# Designing a nanobody against a Serratia YmgB/AriR family protein

The target is a biofilm development regulator of the YmgB/AriR family, from Serratia.

Target sequence: MRADSLSQDEIHKLKSIELIIGHCVVILLVKKMRISAENILSQIVIEMESTPDEDKFKLYRAALEFLGTNSKFPSLNNFNTSRK

Starting nanobody, numbered sequentially along the chain: QVQLQESGGGLVQPGGSLRLSCAASGRLFDDAIMSWFRQAPGKEREFVAVALGGSGKTFYADSVQGRFTVSRDDAKNTVYLQMNSLKPEDTAVYYCAITQRESDGRGRTYWGQGTQVTVSS

Predicted complex (target, then binder):
């Protein structure tokens, strides 16, 4: 994702996703659970029941999709290798 | 408002397959989030899989990636978990959950009762 192509709405959405993921990490730490992509994914799903309105629900759903999509590409190192 | 009924669990040998079903009564919205969790005796409930309605994206725990598949049959109002190459470590009670935004805007999660899966020789 390139910063020079992001609209103000996209920037606000990413900040919201950041806050949601951070919130879930804090919950996992309080629960003394391991911090991992799958534990954060599961915590996002759990937290969606607590969302009070459509806008919050959509942001949590976006956070879930963002984390699931990006946590499955640990091979950015492959990108560096391919440039050789 | 939504009730879930799970089925398809049972006893199977290592390497075998099972398909779990989660039949919903009530309305599932197109963008519902369909999840599977499992809990072995004496352990915490753990994430297995999630499918995002709408986008169709699915995400799996590392321990089941490549072996399990979530799918949805809208005509039957049913969510499936196809489990292949089963291992003793997969032994657990499996729960389906459906999370969706209700008409009042609030998120709600509906849970199944659980179905036992036992993998042993």
């Amino acid at each position: 994702m390139r910063a020079d192509s992001l609209s103000q709405d996209e920037i606000h959405k990413l900040k919201s996703i950041e806050l949601i993921i951070g919130h879930c990490v804090v919950i996992l730490l309080v629960k003394k659970m391991r911090i991992s992509a799958e534990n954060i994914l599961s915590q996002i799903v759990i937290e969606m029941e607590s969302t009070p309105d459509e806008d919050k629900f959509k942001l949590y759903r976006a956070a879930l999709e963002f984390l699931g999509t990006n946590s499955k590409f640990p091979s950015l190192n492959n990108f560096n290798t391919s440039r050789k | 408002q939504v009730q879930l009924q799970e089925s398809g669990g049972g006893l199977v040998q290592p390497g075998g397959s099972l398909r779990l079903s989660c039949a919903a009564s009530g309305r599932l919205f197109d963008d519902a989030i369909m999840s599977w969790f499992r809990q072995a005796p004496g352990k915490e409930r753990e994430f297995v899989a999630v499918a995002l309605g709408g986008s169709g994206k699915t995400f799996y725990a590392d321990s089941v990636q490549g072996r399990f598949t979530v799918s949805r049959d809208d005509a039957k109002n049913t969510v499936y978990l196809q489990m292949n190459s089963l291992k003793p470590e997969d032994t657990a009670v499996y729960y389906c959950a459906i999370t969706q935004r209700e008409s009042d805007g609030r998120g709600r999660t509906y849970w199944g009762q659980g179905t036992q899966v036992t993998v042993s020789s």

All structures and binding outcomes here are computed predictions, not measurements.

## The binding loops and the target's helices

Q: How does changing the binder's Phe59 to Leu look for binding?

A: Poor: predicted binding deteriorates sharply. In CDR2, the second binding loop, Phe59 rests against the target's Glu65, Gly68 and Thr69. With leucine, no reliable bound arrangement emerges. Glycine leaves a shallow patch on a helix, which may suit a flat ring better than a branched chain.

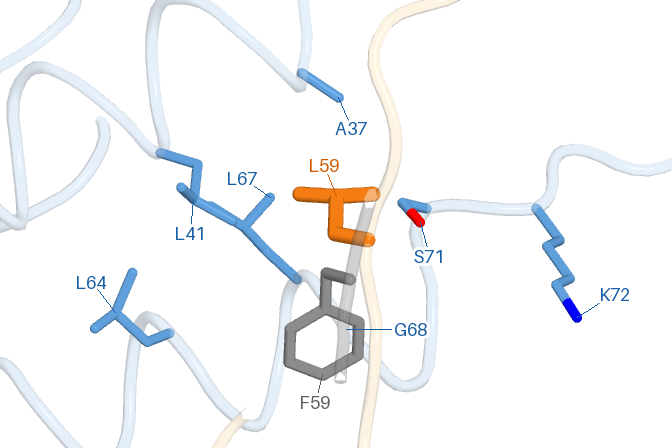
Phe59 to Leu, with the old side chain gray, the new one orange and target residues blue, including Leu41, Leu64 and Gly68. Dashes in these pictures mark polar contacts in a single prediction; the text counts only contacts that most of the models share.

Q: Does Asp31 to Asn make a better or a worse binder?

A: A worse one, by prediction. Asp31, in CDR1, hydrogen-bonds through its backbone to the target's Arg61. Asparagine has the same backbone, yet the variant cannot be placed with confidence, so the negative charge near that arginine may matter.

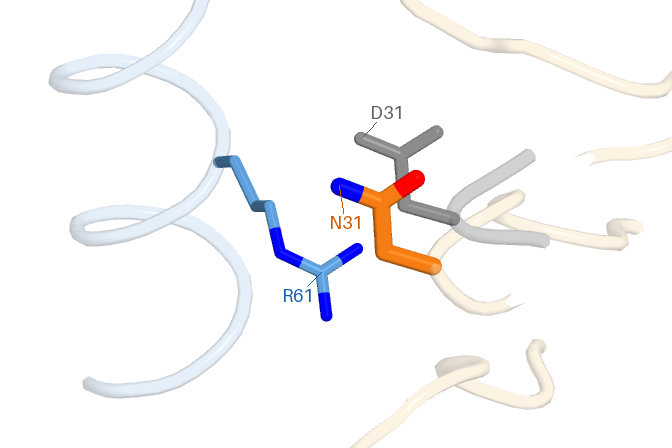
Asp31 to Asn, beside the target's Arg61.

Q: Is binding worse or better with Arg101 to Leu?

A: Neither: predicted binding is about the same, and the starting design remains the running best. Both side chains at this CDR3 position lie against the target's Glu54 and Phe57, so leucine seems an adequate stand-in here. The binder's Phe37 also gains contact with target Val45.

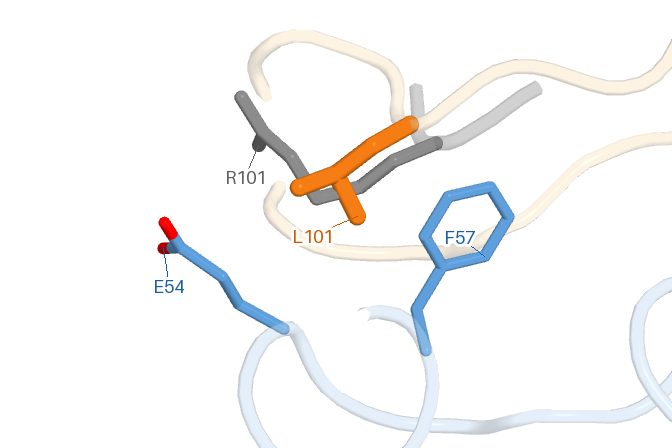
Arg101 to Leu, with the target's Glu54 and Phe57.

Q: Should the Phe59 to Ile variant bind worse than the running best?

A: Yes, it is expected to bind far worse. The ring's contacts with target Glu65, Gly68 and Thr69 give way to an uncertain placement. Being hydrophobic is apparently not enough.

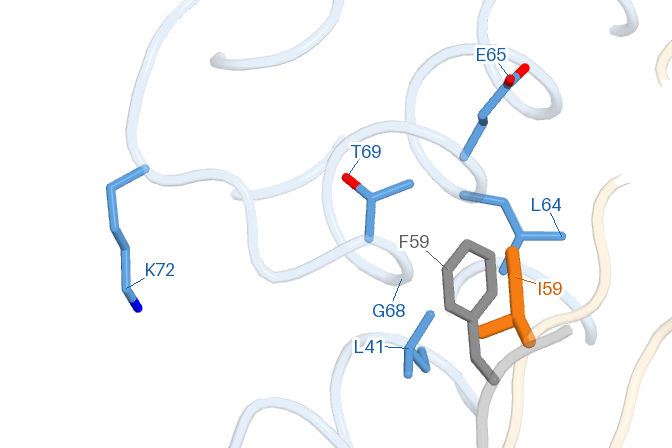
Phe59 to Ile, near target residues including Glu65, Gly68 and Thr69.

Q: Is Leu52 to Tyr a favourable change?

A: No, it is predicted to be strongly unfavourable. Leu52, in CDR2, nestles among the target's Arg61, Leu64 and Glu65, whereas the variant finds no convincing fit. Tyrosine's rigid ring and hydroxyl may need more room than this site offers.

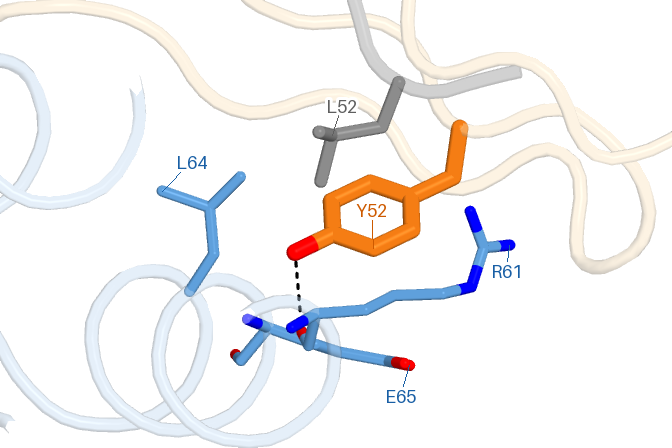
Leu52 to Tyr, with the target's Arg61, Leu64 and Glu65.

Q: Any binding benefit from Phe59 to Thr?

A: None: it is a large predicted liability, with no dependable complex. Small, polar threonine probably cannot cover the surface that phenylalanine spans across target Glu65, Gly68 and Thr69.

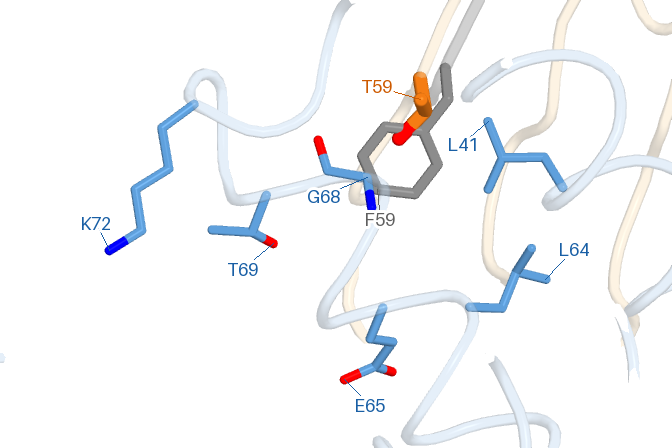
Phe59 to Thr, near target residues including Leu41, Glu65 and Gly68.

## The middle of CDR3

Q: How does Ser103 to Pro look for binding?

A: Promising: predicted binding improves, and Pro103 is carried forward in the running best. Neither residue touches the target consistently. Elsewhere, binder Ile33 and Phe37 gain contact with target Val45, and binder Thr109 hydrogen-bonds to target Glu49. The binder's Ile33 and Phe47 let go of target Leu64 and Glu38, respectively. Proline restricts the backbone, so it may hold CDR3 in a useful shape.

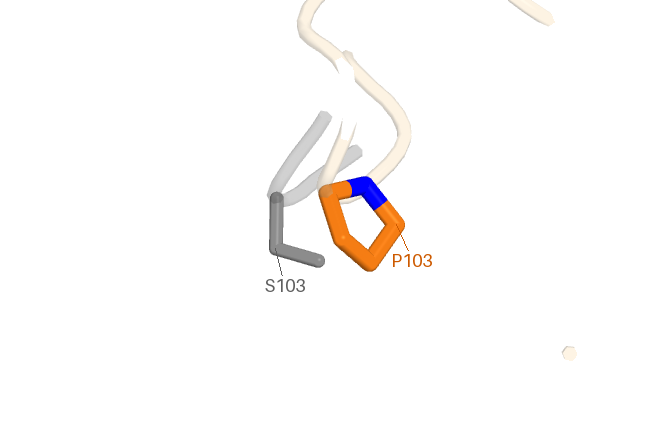
Ser103 to Pro, with no target residue close enough to draw.

Q: Does Arg106 to Phe make a better or a worse binder?

A: A far worse one, as modelled. Phenylalanine keeps arginine's contact with the target's Pro52, but binder Ile33 and Phe37 lose target Val45, and binder Leu52 loses target Arg61. Replacing a flexible, charged side chain with a ring may shift how the whole nanobody sits.

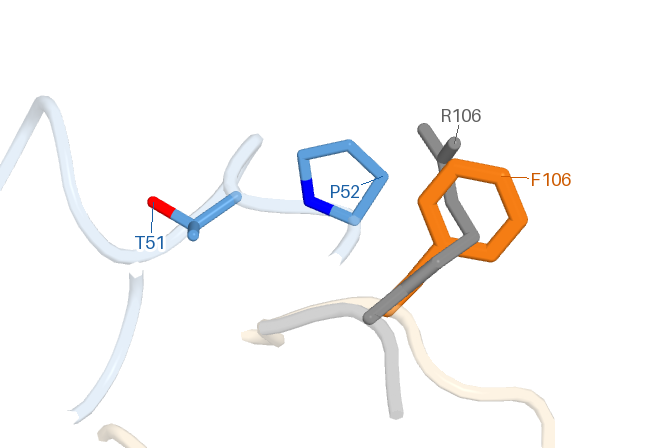
Arg106 to Phe, with the target's Thr51 and Pro52.

Q: Is binding worse or better with Arg106 to His?

A: Much worse, in the prediction, although contact with target Pro52 again survives. Binder Asp31 and Leu52 stop packing against target Arg61, binder Ile33 trades target Val45 for Leu64, and binder Phe47 gains target Leu41. Arginine's reach or charge may matter, but the local contact does not explain the loss.

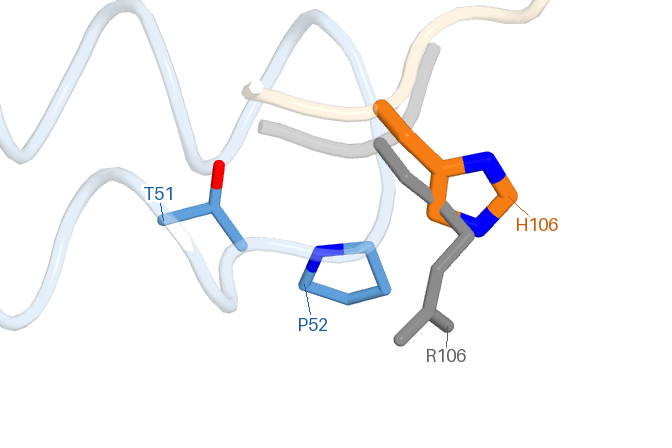
Arg106 to His, with the target's Thr51 and Pro52.

## Side chains facing the helical surface

Q: Should the Phe59 to Gln variant bind worse than the running best?

A: Yes, predicted binding is far worse, and the binder's position becomes uncertain. Glutamine has reach, but its flexible, polar side chain seems a poor substitute for a ring lying over target Glu65, Gly68 and Thr69.

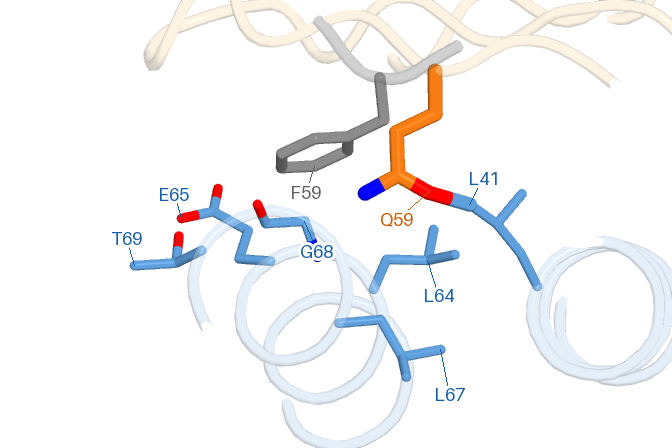
Phe59 to Gln, near target residues including Glu65, Gly68 and Thr69.

Q: Is Ile33 to Tyr a favourable change?

A: No, it is computed to be very unfavourable. Ile33, in CDR1, meets the target's Val45 and Met48, a natural match of nonpolar side chains. The variant has no trustworthy bound structure, perhaps because tyrosine crowds this patch.

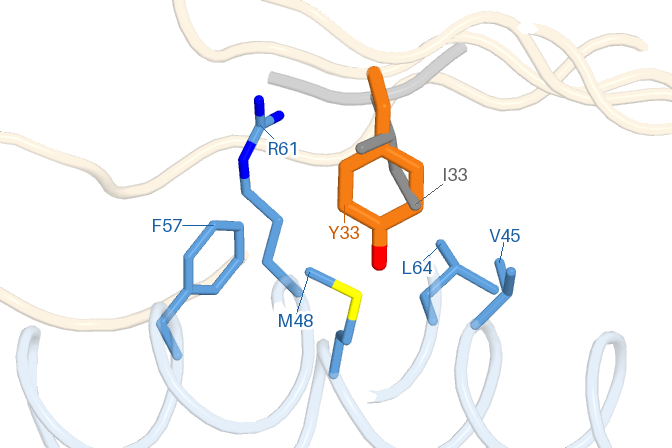
Ile33 to Tyr, laid onto the earlier design's pose, with target residues including Val45, Met48 and Leu64.

Q: Any binding benefit from Arg101 to His?

A: None: it is a predicted liability. In the running best, Arg101 now forms a salt bridge with target Glu54, besides lying against it and Phe57. Histidine keeps the packing but replaces the bridge with a hydrogen bond to Glu54's backbone, which may be a poor exchange. Binder Arg106 also loses target Pro52, and binder Gly107 loses a hydrogen bond to target Thr51.

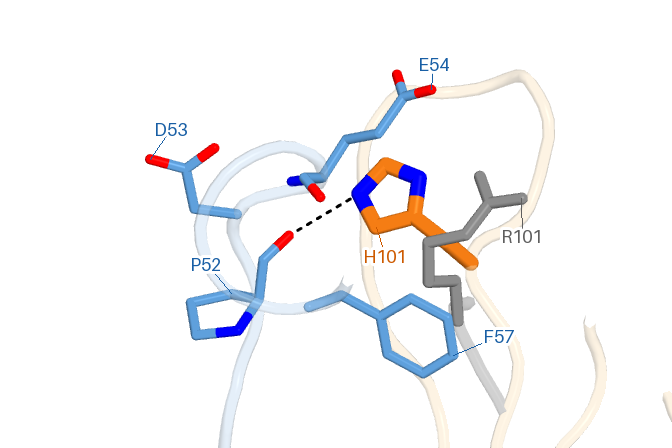
Arg101 to His, with the target's Pro52, Asp53, Glu54 and Phe57.

Q: How does Leu52 to Phe look for binding?

A: Poor: modelled binding deteriorates. The ring still meets target Arg61, Leu64 and Glu65, but other contacts rearrange. Binder Asp31, Ile33 and Phe47 lose packing against target Arg61, Val45 and Ser42, respectively, while binder Ile33, Phe37 and Glu44 pick up target Arg61, Ser42 and Met33. As with tyrosine, extra bulk is a plausible cause.

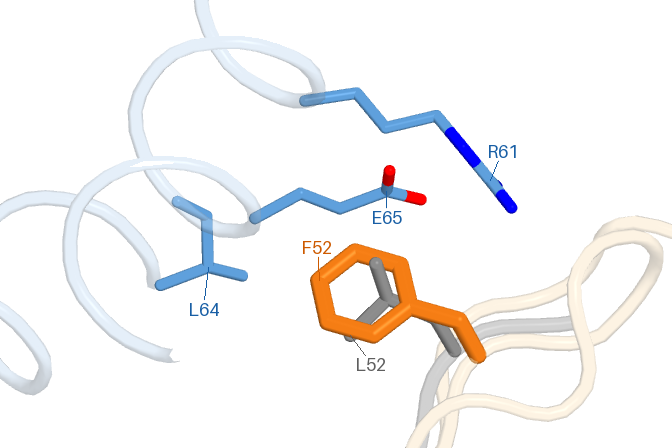
Leu52 to Phe, with the target's Arg61, Leu64 and Glu65.

Q: Does Phe59 to Tyr make a better or a worse binder?

A: A far worse one, by prediction. Tyrosine keeps target Gly68 but loses Glu65 and Thr69. Binder Asp31 and Leu52 also stop packing against target Arg61, and binder Ile33 leaves target Val45. Only a hydroxyl has been added, which suggests little tolerance for extra length or polarity at the ring's tip.

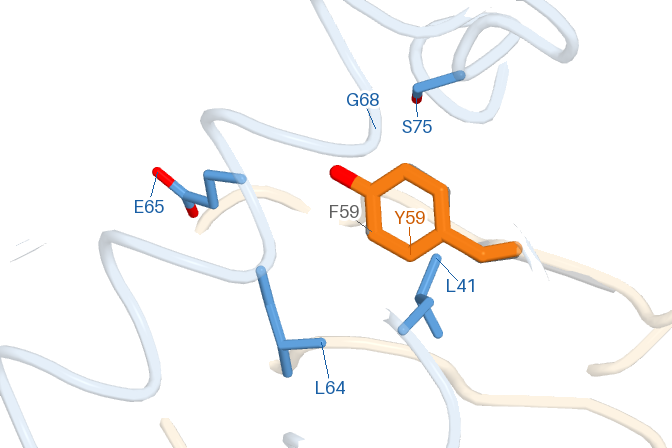
Phe59 to Tyr, with the old binder laid onto the new pose and target residues including Leu41, Glu65 and Gly68.

Q: Is binding worse or better with Arg101 to Lys?

A: Worse, as computed. Lysine still touches target Glu54 and Phe57 but, despite its charge, makes no salt bridge. Binder Asp31, Ile33 and Thr99 lose packing against target Arg61, Val45 and Met48, respectively. Arginine's forked tip may suit Glu54 in this version of the loop; the neutral leucine result comes from the starting design, which has no such bridge to lose.

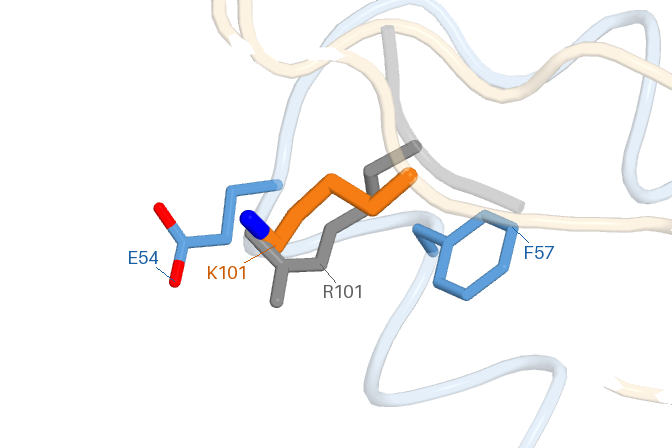
Arg101 to Lys, with the old binder laid onto the new pose, beside the target's Glu54 and Phe57.

Q: Should the Phe59 to Gly variant bind worse than the running best?

A: Yes, it is expected to bind much worse, and no credible complex appears. Glycine leaves no side chain to cover target Glu65, Gly68 and Thr69, and may also loosen the binder's backbone.

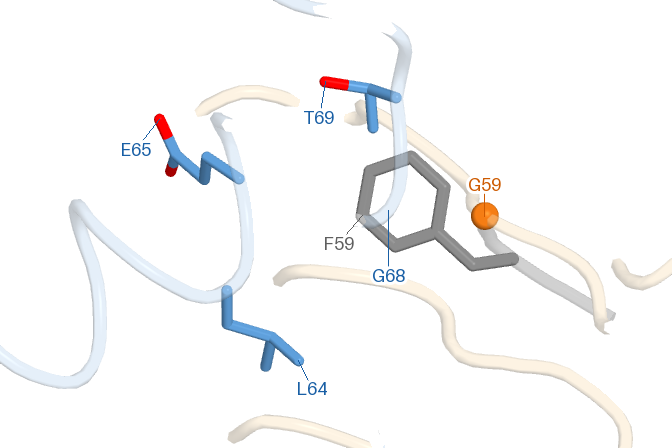
Phe59 to Gly, with the target's Leu64, Glu65, Gly68 and Thr69.

## CDR1 and the far side of CDR3

Q: Is Phe29 to Ser a favourable change?

A: Yes, it is predicted to be favourable, and Ser29 joins Pro103 in the running best. This CDR1 position has no lasting target contact before or after. Elsewhere, binder Phe47 and Phe59 reach target Leu41, and binder Asp62 forms a salt bridge with target Lys72, while binder Thr109 loses its hydrogen bond to target Glu49. Removing the ring may let CDR1 settle differently, though the contacts do not show how.

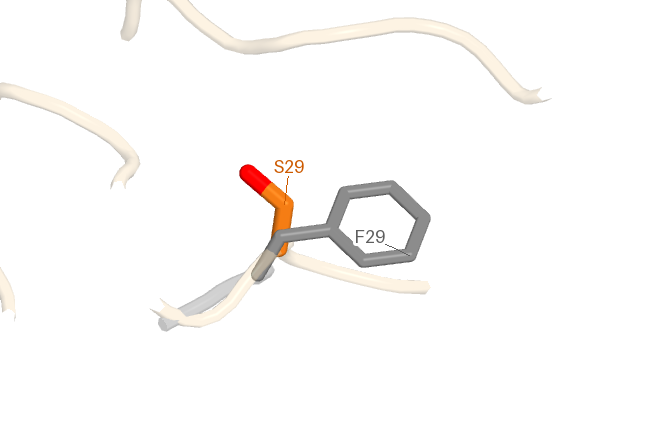
Phe29 to Ser, with no target residue close enough to draw.

Q: Any binding benefit from Thr109 to Glu?

A: None: it is a severe predicted liability. Thr109, in CDR3, sits against the target's Glu49, and with glutamate the binder has no clear resting place. Repulsion between the two negative side chains is a likely reason.

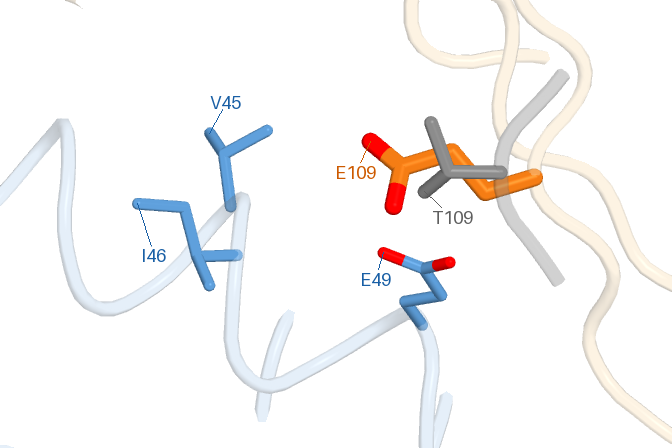
Thr109 to Glu, with the target's Val45, Ile46 and Glu49.

Q: How does Arg108 to Tyr look for binding?

A: Poor: predicted binding deteriorates greatly. Arg108, in CDR3, only grazes target Met48 and Glu49, and tyrosine just brushes Glu49. Binder Ile33 shifts from target Val45 to Arg61 and Leu64, while binder Phe47 and Leu52 lose target Leu41 and Arg61, respectively. Positive charge near Glu49 may help, but such light contacts alone do not explain so large a drop.

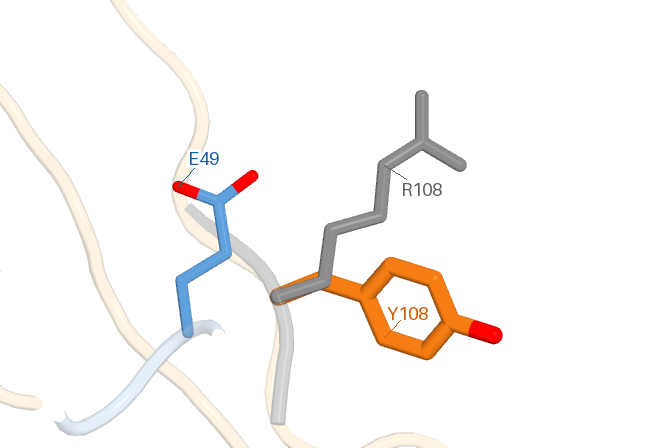
Arg108 to Tyr, beside the target's Glu49.

## The whole interface

The best design overall carries Ser103 to Pro and Phe29 to Ser. It is predicted to bind far better than the starting nanobody, with moderate confidence in the modelled interface.

Final sequence: QVQLQESGGGLVQPGGSLRLSCAASGRLSDDAIMSWFRQAPGKEREFVAVALGGSGKTFYADSVQGRFTVSRDDAKNTVYLQMNSLKPEDTAVYYCAITQREPDGRGRTYWGQGTQVTVSS

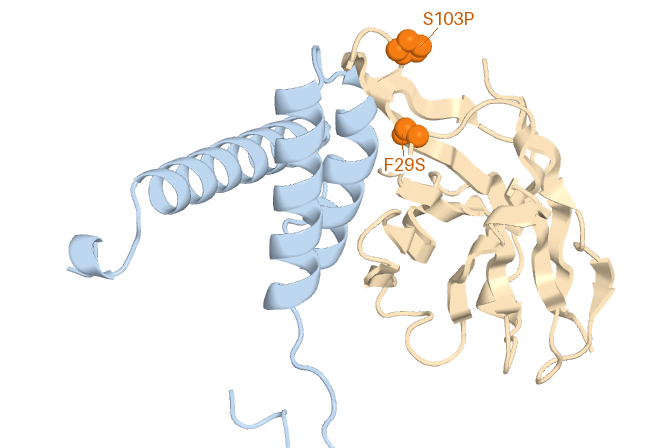
The final complex, with the target pale blue, the binder pale orange and its changed side chains, Ser29 and Pro103, as orange spheres.

The predictions favour a closely fitted hydrophobic surface against this target's helices. Binder position 59 calls for phenylalanine, lying on target Leu41, Glu65 and Gly68. Positions 52 and 33 suit medium-sized aliphatic side chains: leucine against target Arg61, Leu64 and Glu65, and isoleucine against target Val45 and Met48. The binder's framework adds Phe37 on target Val45 and Phe47 on target Leu41 and Ser42.

Around that surface, the favoured design pairs opposite charges: binder Asp31 near target Arg61, binder Lys57 with target Glu65, and binder Asp62 with target Lys72. In CDR3, Gly105 and Gly107 make backbone hydrogen bonds to target Glu54 and Thr51. Arginine is preferred at binder positions 106 and 108. It is also the safest choice at 101, although leucine is tolerated in the starting design and the salt bridge to target Glu54 is absent from the final model.

The predictions argue against replacing the binder's Phe59, neutralising its Asp31, putting aromatic rings at its positions 33, 52, 106 or 108, or placing an acid at 109 opposite target Glu49. They favour keeping the contact residues and adjusting the loops that carry them, with proline at 103 and serine at 29.